# A nanobody meets a MutS-like domain

Picture a tryptophan on a helix, its broad ring available to a partner, with a histidine-bearing loop and a beta strand nearby. This is the site on our target, a DNA mismatch repair MutS-like N-terminal domain-containing protein from Bacteroidales.

Here is the target: METNNQNQEKSLLESYNWMKSKHPDAVFLFRSGDSYEAYKGDAERIGHTLSIGVSKESVGDMGTIPVVSFPMADLDVNLPKLIRKGLRVAICDKR

And our starting nanobody: QVQLVESGGGLVQAGGSLRLSCGASGTLVSLNDMGWYRQASGKQRELVASITSGGRIKYADSVKGRFTISRDNAKNTVYLQMNSLKPEDTAVYYCKASAWSGRVLRIYWGQGTQVTVSS

Computed backbone of the complex, before any changes:
Amino acid sequence: METNNQNQEKSLLESYNWMKSKHPDAVFLFRSGDSYEAYKGDAERIGHTLSIGVSKESVGDMGTIPVVSFPMADLDVNLPKLIRKGLRVAICDKR
Amino acid sequence: QVQLVESGGGLVQAGGSLRLSCGASGTLVSLNDMGWYRQASGKQRELVASITSGGRIKYADSVKGRFTISRDNAKNTVYLQMNSLKPEDTAVYYCKASAWSGRVLRIYWGQGTQVTVSS
């Protein structure tokens, strides 16, 4: 039985930190609906590389943080740009 | 798009055994690492066992000697044989798989299967 007291929101921060600890040399893209999102330092690196605006957004229990988002359909154009800049990229389901 | 589907969970008495399976569907890409993680209510997700495509295996200390991980690379399926189960093994068990293609890591998680060990 899962708890209902914002554990899904708290799980987002814990999940993000856990994945970063397992793959510290990668920037992370998380699938969110029809978009990919990146957070915190990953958002800044990805936004700079792709020349996409970095916004400050409230994201669950992560607080107000840098966010970059782009449509899922743009991955074919954006992913090669990230790779060409030497980034390692982890692509995750949003769970 | 790859989806991981776990099966084999359930309720079992302490001392009993269960076999978990996790199959990947819809993939044309060989998976590099596969493994099992678990999360007990109110706790952080922890590694239970992992196995690389090259056969390197790692176990959490709490399950060594009781759990055995194996994989069938042709079917992209990973198994966890859990023997001598204890109430402390009660958790949701998640299958994880990952694959590198060049500099891109794709990470897949299953939906989880509940394992409950009664005293």
């Amino acid at each position: 039985m899962e708890t209902n007291n914002q554990n899904q929101e708290k799980s987002l921060l814990e999940s993000y930190n856990w994945m970063k600890s397992k793959h510290p040399d990668a920037v992370f893209l998380f699938r969110s609906g029809d978009s990919y999102e990146a957070y915190k330092g990953d958002a800044e690196r990805i936004g700079h590389t792709l020349s996409i605006g970095v916004s400050k957004e409230s994201v669950g229990d992560m607080g107000t943080i840098p966010v970059v988002s782009f449509p899922m359909a743009d991955l074919d154009v954006n992913l090669p740009k990230l790779i060409r800049k030497g980034l390692r990229v982890a692509i995750c389901d949003k769970r | 798009q790859v989806q991981l589907v776990e099966s084999g969970g359930g309720l079992v008495q302490a001392g009993g055994s269960l076999r978990l399976s996790c199959g990947a569907s819809g993939t044309l890409v060989s998976l590099n690492d596969m493994g099992w993680y678990r999360q007990a209510s109110g706790k952080q997700r922890e590694l239970v066992a992992s196995i690389t495509s090259g056969g390197r295996i790692k176990y959490a200390d709490s399950v060594k000697g009781r759990f055995t991980i194996s994989r069938d690379n042709a079917k992209n399926t990973v198994y966890l044989q859990m023997n001598s189960l204890k109430p402390e093994d009660t958790a949701v068990y998640y299958c994880k798989a990952s694959a590198w293609s060049g500099r891109v890591l794709r990470i897949y998680w299953g939906q989880g299967t509940q394992v409950t060990v009664s005293s």

Every structure and binding effect here is a computed guess, presumably reasonable, but never measured. Numbering runs sequentially along each chain, without an antibody scheme. Each mutant is made from, and compared with, the best design so far, which we call the parent.

## CDR3 along the target's strand

At the start, the binder's CDR3 loop pairs backbone to backbone with target Val89 and Ile91.

Take Ser30Arg+Arg103Leu. Binder Ser30, in CDR1, has no lasting contact. Arg103, in CDR3, lies against target Ile83, Gly86 and Arg88, hydrogen-bonds to the Gly86 backbone and pairs with Val89. For this mutant, predicted binding is much lower. No reliable pose emerges, and we cannot divide the blame.

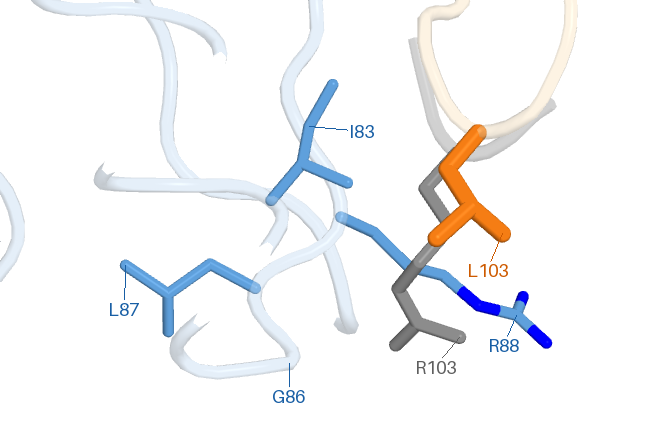
Arg103Leu beside target Ile83, Gly86 and Arg88, with the old side chain gray, the new one orange and target residues blue. The close-ups each come from a single predicted structure, whose polar contacts are dashed; the description keeps to bonds found in a majority of the models.

Now Leu105Tyr. This CDR3 leucine rests on target His23 and Ala90 while its backbone pairs with Val89 and Ile91. The change is predicted to hurt binding badly. The binder's placement becomes uncertain; perhaps the ring is too bulky.

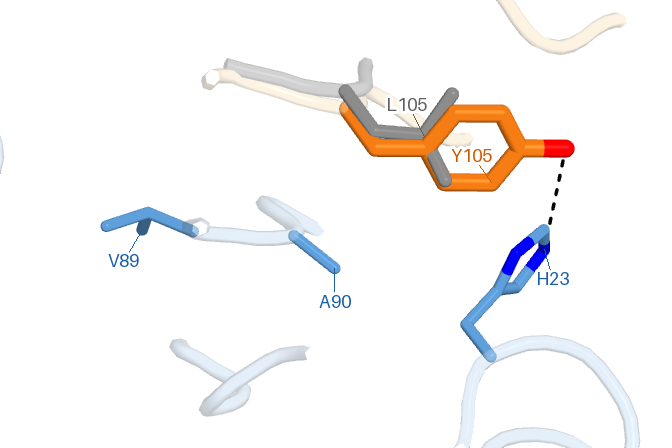
Leu105Tyr beside target His23, Val89 and Ala90.

Arg103Pro+Leu105Asp replaces both of those strand-pairing residues. Against the parent, expected binding is far weaker. There is no trustworthy pose, but proline lacks a backbone hydrogen to donate, and aspartate is costly to bury, so either could contribute.

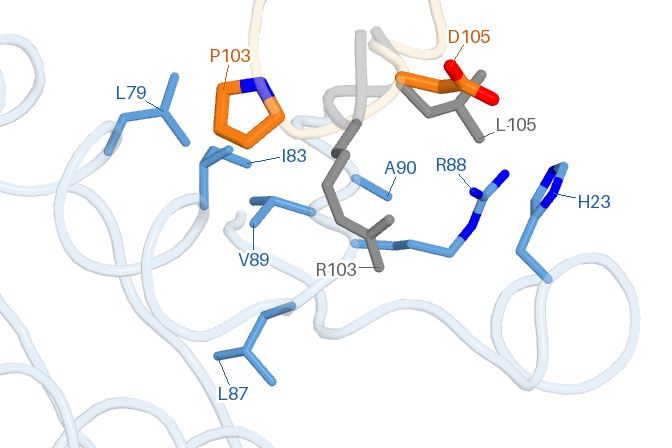
Arg103Pro+Leu105Asp laid onto the parent's pose, near target His23, Ile83, Val89 and Ala90.

Further along CDR3, Ile107Thr alters a residue that touches target Cys92 and pairs with Ile91. If we introduce it, binding is predicted to stay about the same. The pose shifts: threonine only grazes Ile91, and binder Arg106 leaves that residue. Binder Asp33 gains a salt bridge to target Lys22 and a hydrogen bond to His23, which may compensate. We keep the parent.

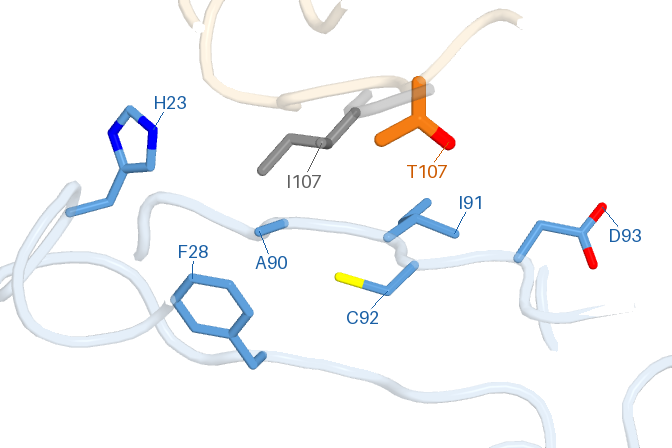
Ile107Thr among target Phe28, Ile91 and Cys92.

Arg103Met+Arg106Glu changes the arginine that reaches target Gly86 and the one that leans on Ile91. In this mutant, modelled recognition is far poorer than in the parent. No dependable pose tells us whether the methionine or the charge reversal matters more.

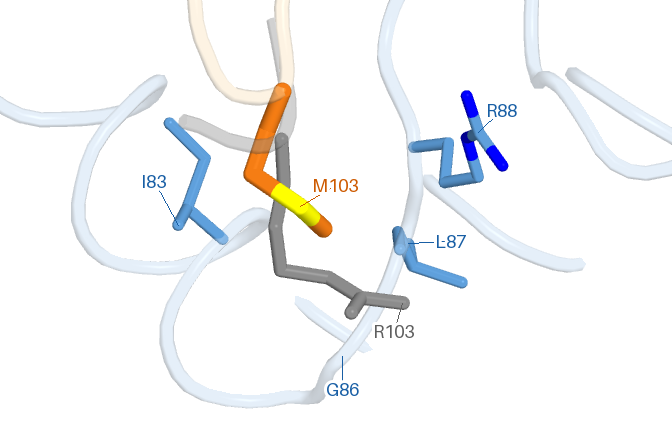
Arg103Met beside target Ile83, Gly86 and Arg88.

What about Arg103Gln alone, at that same contact with target Ile83, Gly86 and Arg88? The prediction calls it affinity-reducing. The pose is unresolved, but glutamine, though a hydrogen-bond donor, may lack the reach or charge that suits a backbone carbonyl here.

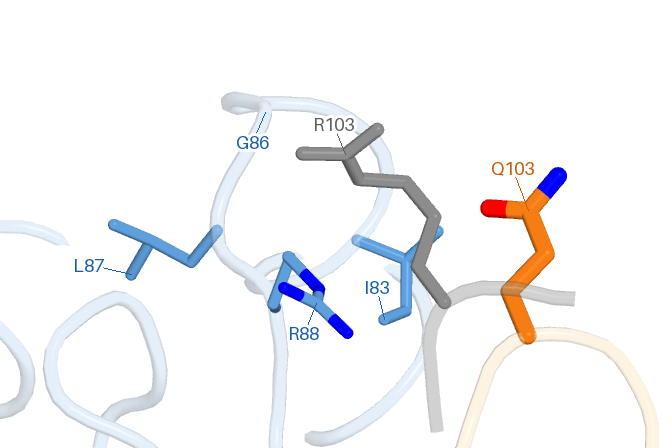
Arg103Gln beside target Ile83, Gly86 and Arg88.

Leu105Phe returns us to the leucine on target His23 and Ala90. Here computed binding is much lower, with no settled pose. Phenylalanine has no hydroxyl, so the ring itself probably explains tyrosine's trouble too.

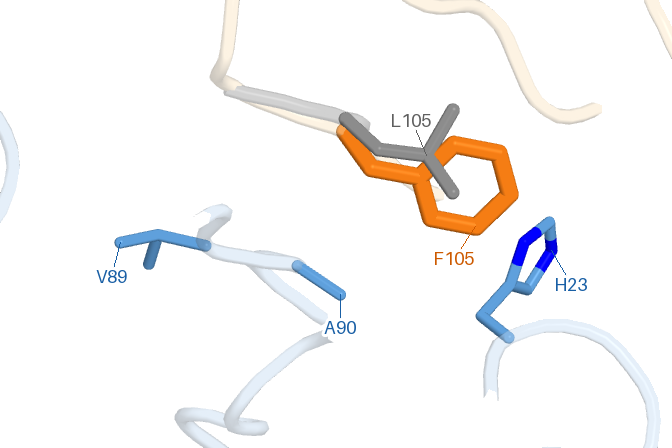
Leu105Phe beside target His23, Val89 and Ala90.

Lys96Tyr+Leu105Tyr changes that leucine along with a CDR3 lysine that has no regular partner. The pair is predicted to hurt binding severely. Again the binder cannot be placed reliably, and Leu105Tyr alone could account for that.

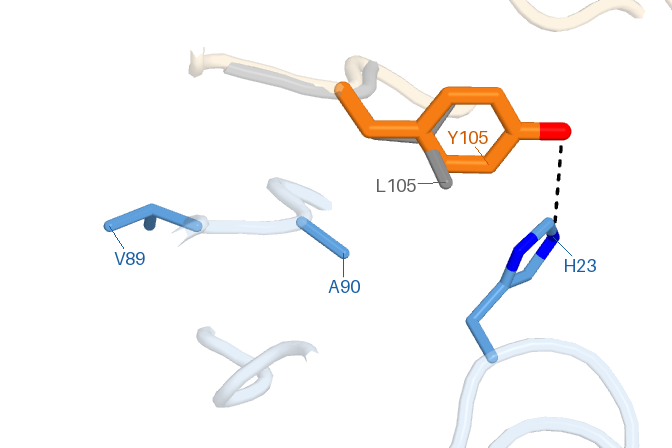
Leu105Tyr, from the double mutant, beside target His23 and Ala90.

## The histidine loop and the neighboring strand

Our parent is still the starting design. Leu28Ser+Ser98Glu changes a CDR1 and a CDR3 residue, neither in steady touch with the target. Against the parent, predicted binding is stronger. Glu98 hydrogen-bonds to target His23, binder Tyr108 meets target Asp93, and Ser28 stays out of contact. Glutamate's longer reach is a plausible reason, though neither substitution is isolated. Both carry forward.

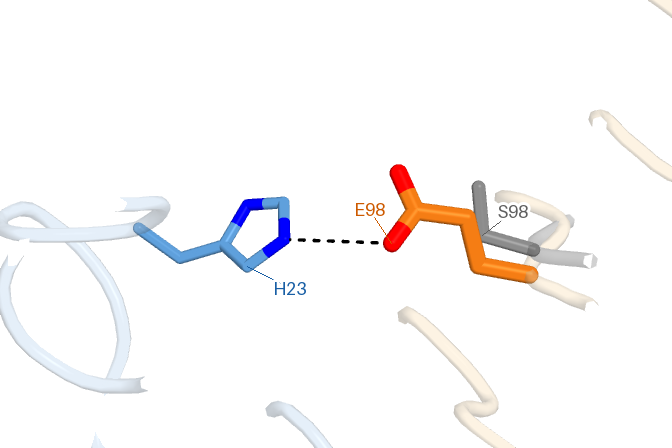
Ser98Glu beside target His23.

On this parent comes Arg103Leu alone, where arginine touches target Ile83 and hydrogen-bonds to Gly86. With it, binding is expected to weaken. Leucine lies against Ile83 and Arg88 and still pairs with Val89, but the Gly86 bond is gone, which is the likely cost.

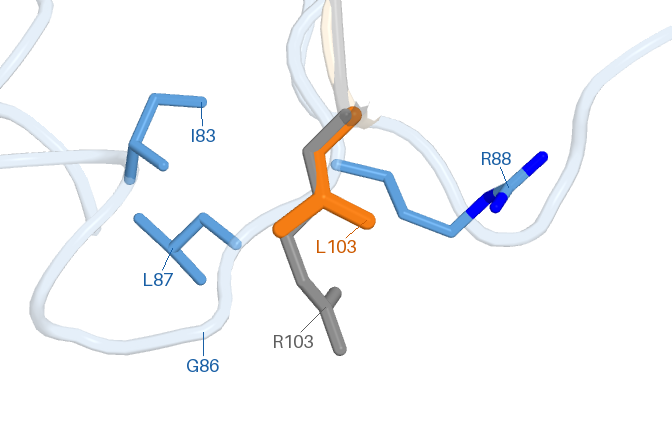
Arg103Leu beside target Ile83, Gly86 and Arg88.

Next, Glu98Gln swaps the acid bonded to target His23 for an amide. Modelled recognition improves over the parent. The His23 bond remains. Elsewhere, the backbones of binder Ile107 and Gly110 bond to target Arg31 and Arg95 respectively, and binder Tyr108 moves onto Arg31, while Ile107 and Tyr108 release target Asp93. Apparently the histidine needs no negative partner, although the more distant changes have no obvious explanation. This becomes the parent.

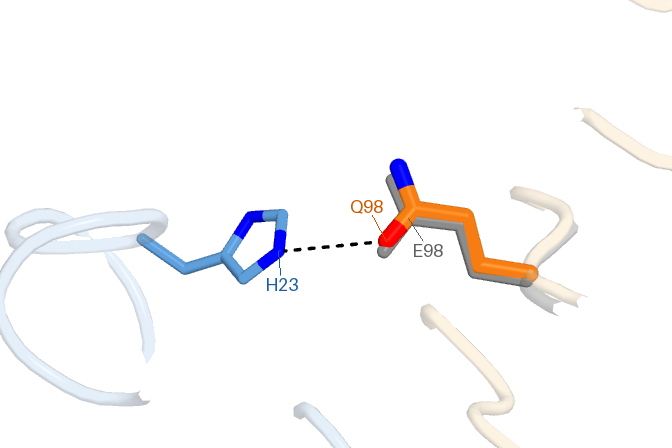
Glu98Gln beside target His23.

Consider Gln98Gly+Ile107Ala. The glutamine holds target His23; the isoleucine now sits against Met19 and Cys92, its backbone bonded to Arg31 and Ile91. The prediction is strongly affinity-reducing. Neither small replacement keeps a contact, the pose shifts, and binder Tyr108 and Trp109 leave target Arg31 and Trp18. Trimming both side chains may leave the loop unsupported.

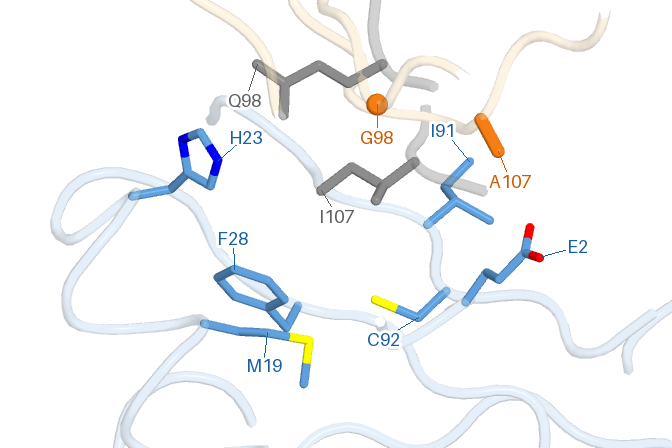
Gln98Gly+Ile107Ala among target Met19, His23, Ile91 and Cys92.

We meet Arg103Leu again, in a parent whose arginine bonds to target Gly86 but sits close to the like charge of Arg88. For this mutant, predicted binding is much lower. Leucine preserves the packing and strand pairing, so the lost hydrogen bond seems to outweigh any relief from repulsion.

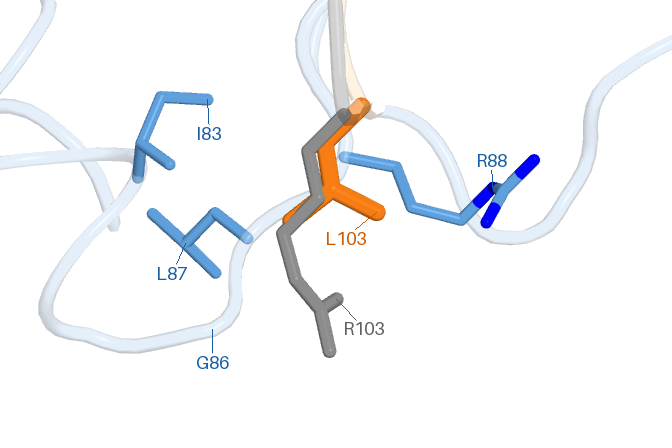
Arg103Leu with target Ile83, Gly86, Leu87 and Arg88.

Trp100Glu+Leu105Asn replaces a CDR3 ring lying on target Arg88 and the leucine on His23 and Ala90. The change is expected to hurt binding greatly. No credible pose appears. Glutamate could pair with arginine in principle, but losing so much nonpolar surface probably costs more.

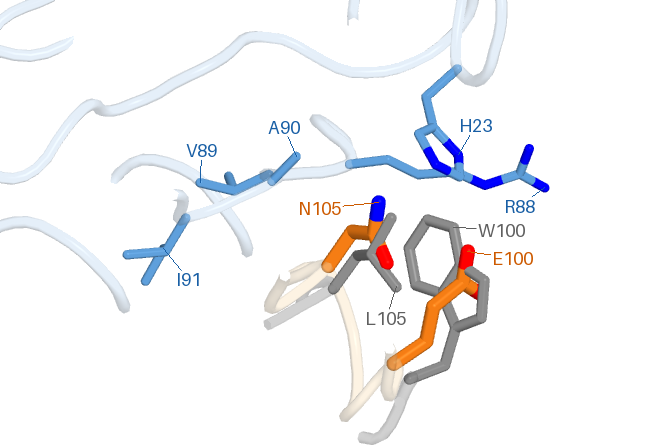
Trp100Glu+Leu105Asn laid onto the parent's pose, near target His23, Arg88 and Ala90.

## The base of CDR3 and its surroundings

Tyr108Phe takes the hydroxyl off the binder ring that rests on target Arg31. Against the parent, computed binding is far weaker. The ring now meets target Asp93, and binder Arg106 touches Ile91, but the backbones of binder Ile107, Trp109 and Gly110 lose their bonds to target Arg31, Asp93 and Arg95. The hydroxyl may help position this whole stretch, though it shows no target bond of its own.

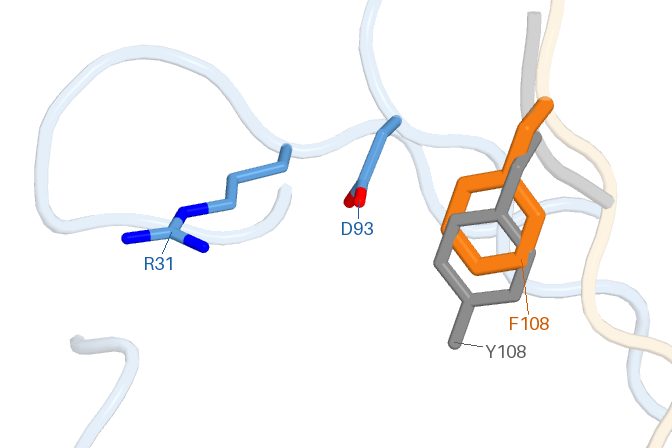
Tyr108Phe beside target Arg31 and Asp93.

Leu105Val+Ile107Leu reshapes the side chain on target His23 and Ala90, and the one on Met19 and Cys92. If we introduce both, binding is predicted to weaken sharply. Strand pairing survives and even extends to Asp93, but Val105 misses His23, Leu107 misses Met19, and binder Tyr108 and Gly110 release target Arg31 and Arg95. Shape seems to matter beyond greasiness alone.

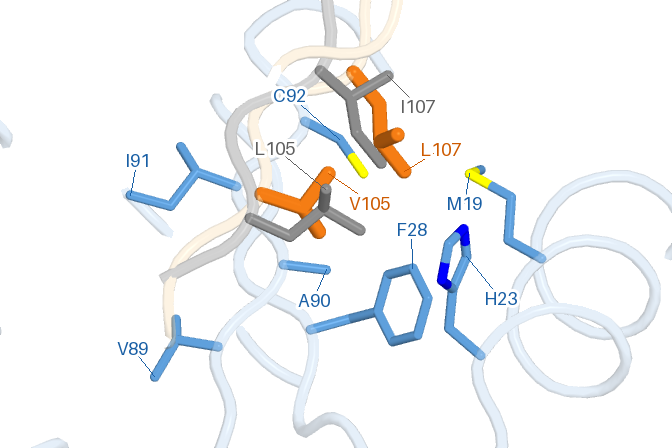
Leu105Val+Ile107Leu among target Met19, His23, Ala90 and Cys92.

Over in CDR1, Asn32Tyr changes a residue with no persistent target contact. In this mutant, predicted recognition is better than in the parent. Tyrosine has no such contact either, yet binder Arg45 now bonds to the backbone of target Arg95, and binder Ile107 and Trp109 gain contacts with Asp93. The effect is presumably indirect; the contacts don't show how. We carry it forward.

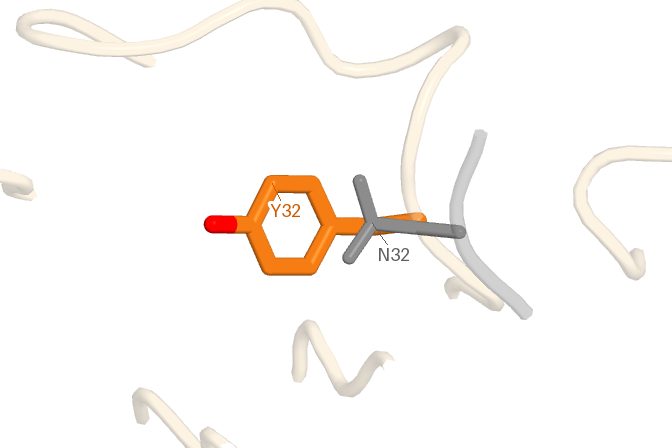
Asn32Tyr, with no target residue close enough to draw.

Lys96Arg changes the CDR3 lysine, which by now brushes target Trp18 and His23. The prediction is affinity-neutral. Arginine keeps the charge and finds no steady partner, so probably little is gained or lost. The parent stays.

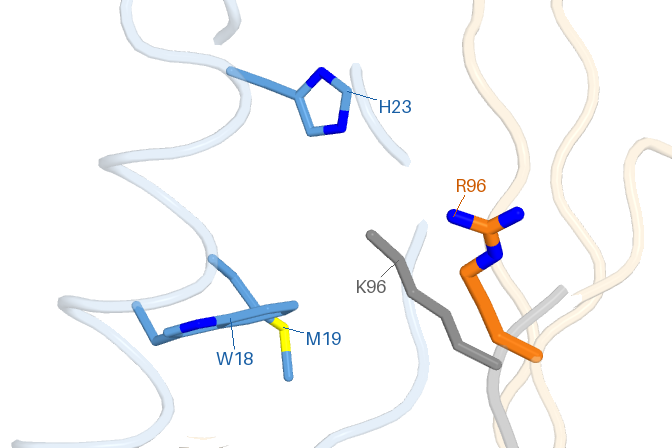
Lys96Arg near target Trp18, Met19 and His23.

## The whole interface

The best design overall is Leu28Ser+Asn32Tyr+Ser98Gln, with a confidently modelled interface and predicted binding far better than at the start.

Its sequence: QVQLVESGGGLVQAGGSLRLSCGASGTSVSLYDMGWYRQASGKQRELVASITSGGRIKYADSVKGRFTISRDNAKNTVYLQMNSLKPEDTAVYYCKAQAWSGRVLRIYWGQGTQVTVSS

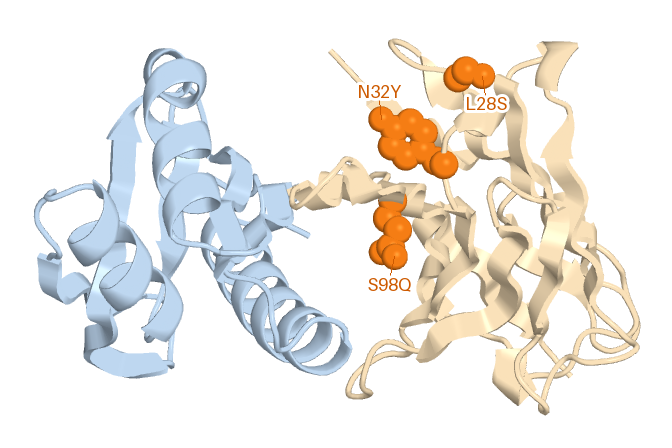
The final complex, target pale blue and binder pale orange, with side chains that differ from the start as orange spheres.

So what does this target want? The predictions favor a CDR3 that pairs with target Val89, Ile91 and Asp93 through the backbone of binder positions 103, 105 and 107. They favor arginine at 103 to reach target Gly86, leucine at 105 to fit His23 and Ala90, and tyrosine at 108 against Arg31. Isoleucine at 107 covers target Met19 and Cys92, although threonine is tolerated in the starting design.

Around that core, binder Trp100 rests on target Arg88, binder Val104 meets Leu79, Ile83 and Ile91, and framework Tyr37 and Trp109 cover our opening tryptophan, target Trp18. The predicted gains come from the periphery: a neutral amide at binder 98, though its His23 bond is not a steady feature of the final model, and tyrosine at 32.

The predictions disfavor aromatic rings at 105, leucine or glutamine at 103, and phenylalanine at 108. Smaller or polar residues at 105 also look risky, though we see them only alongside other substitutions.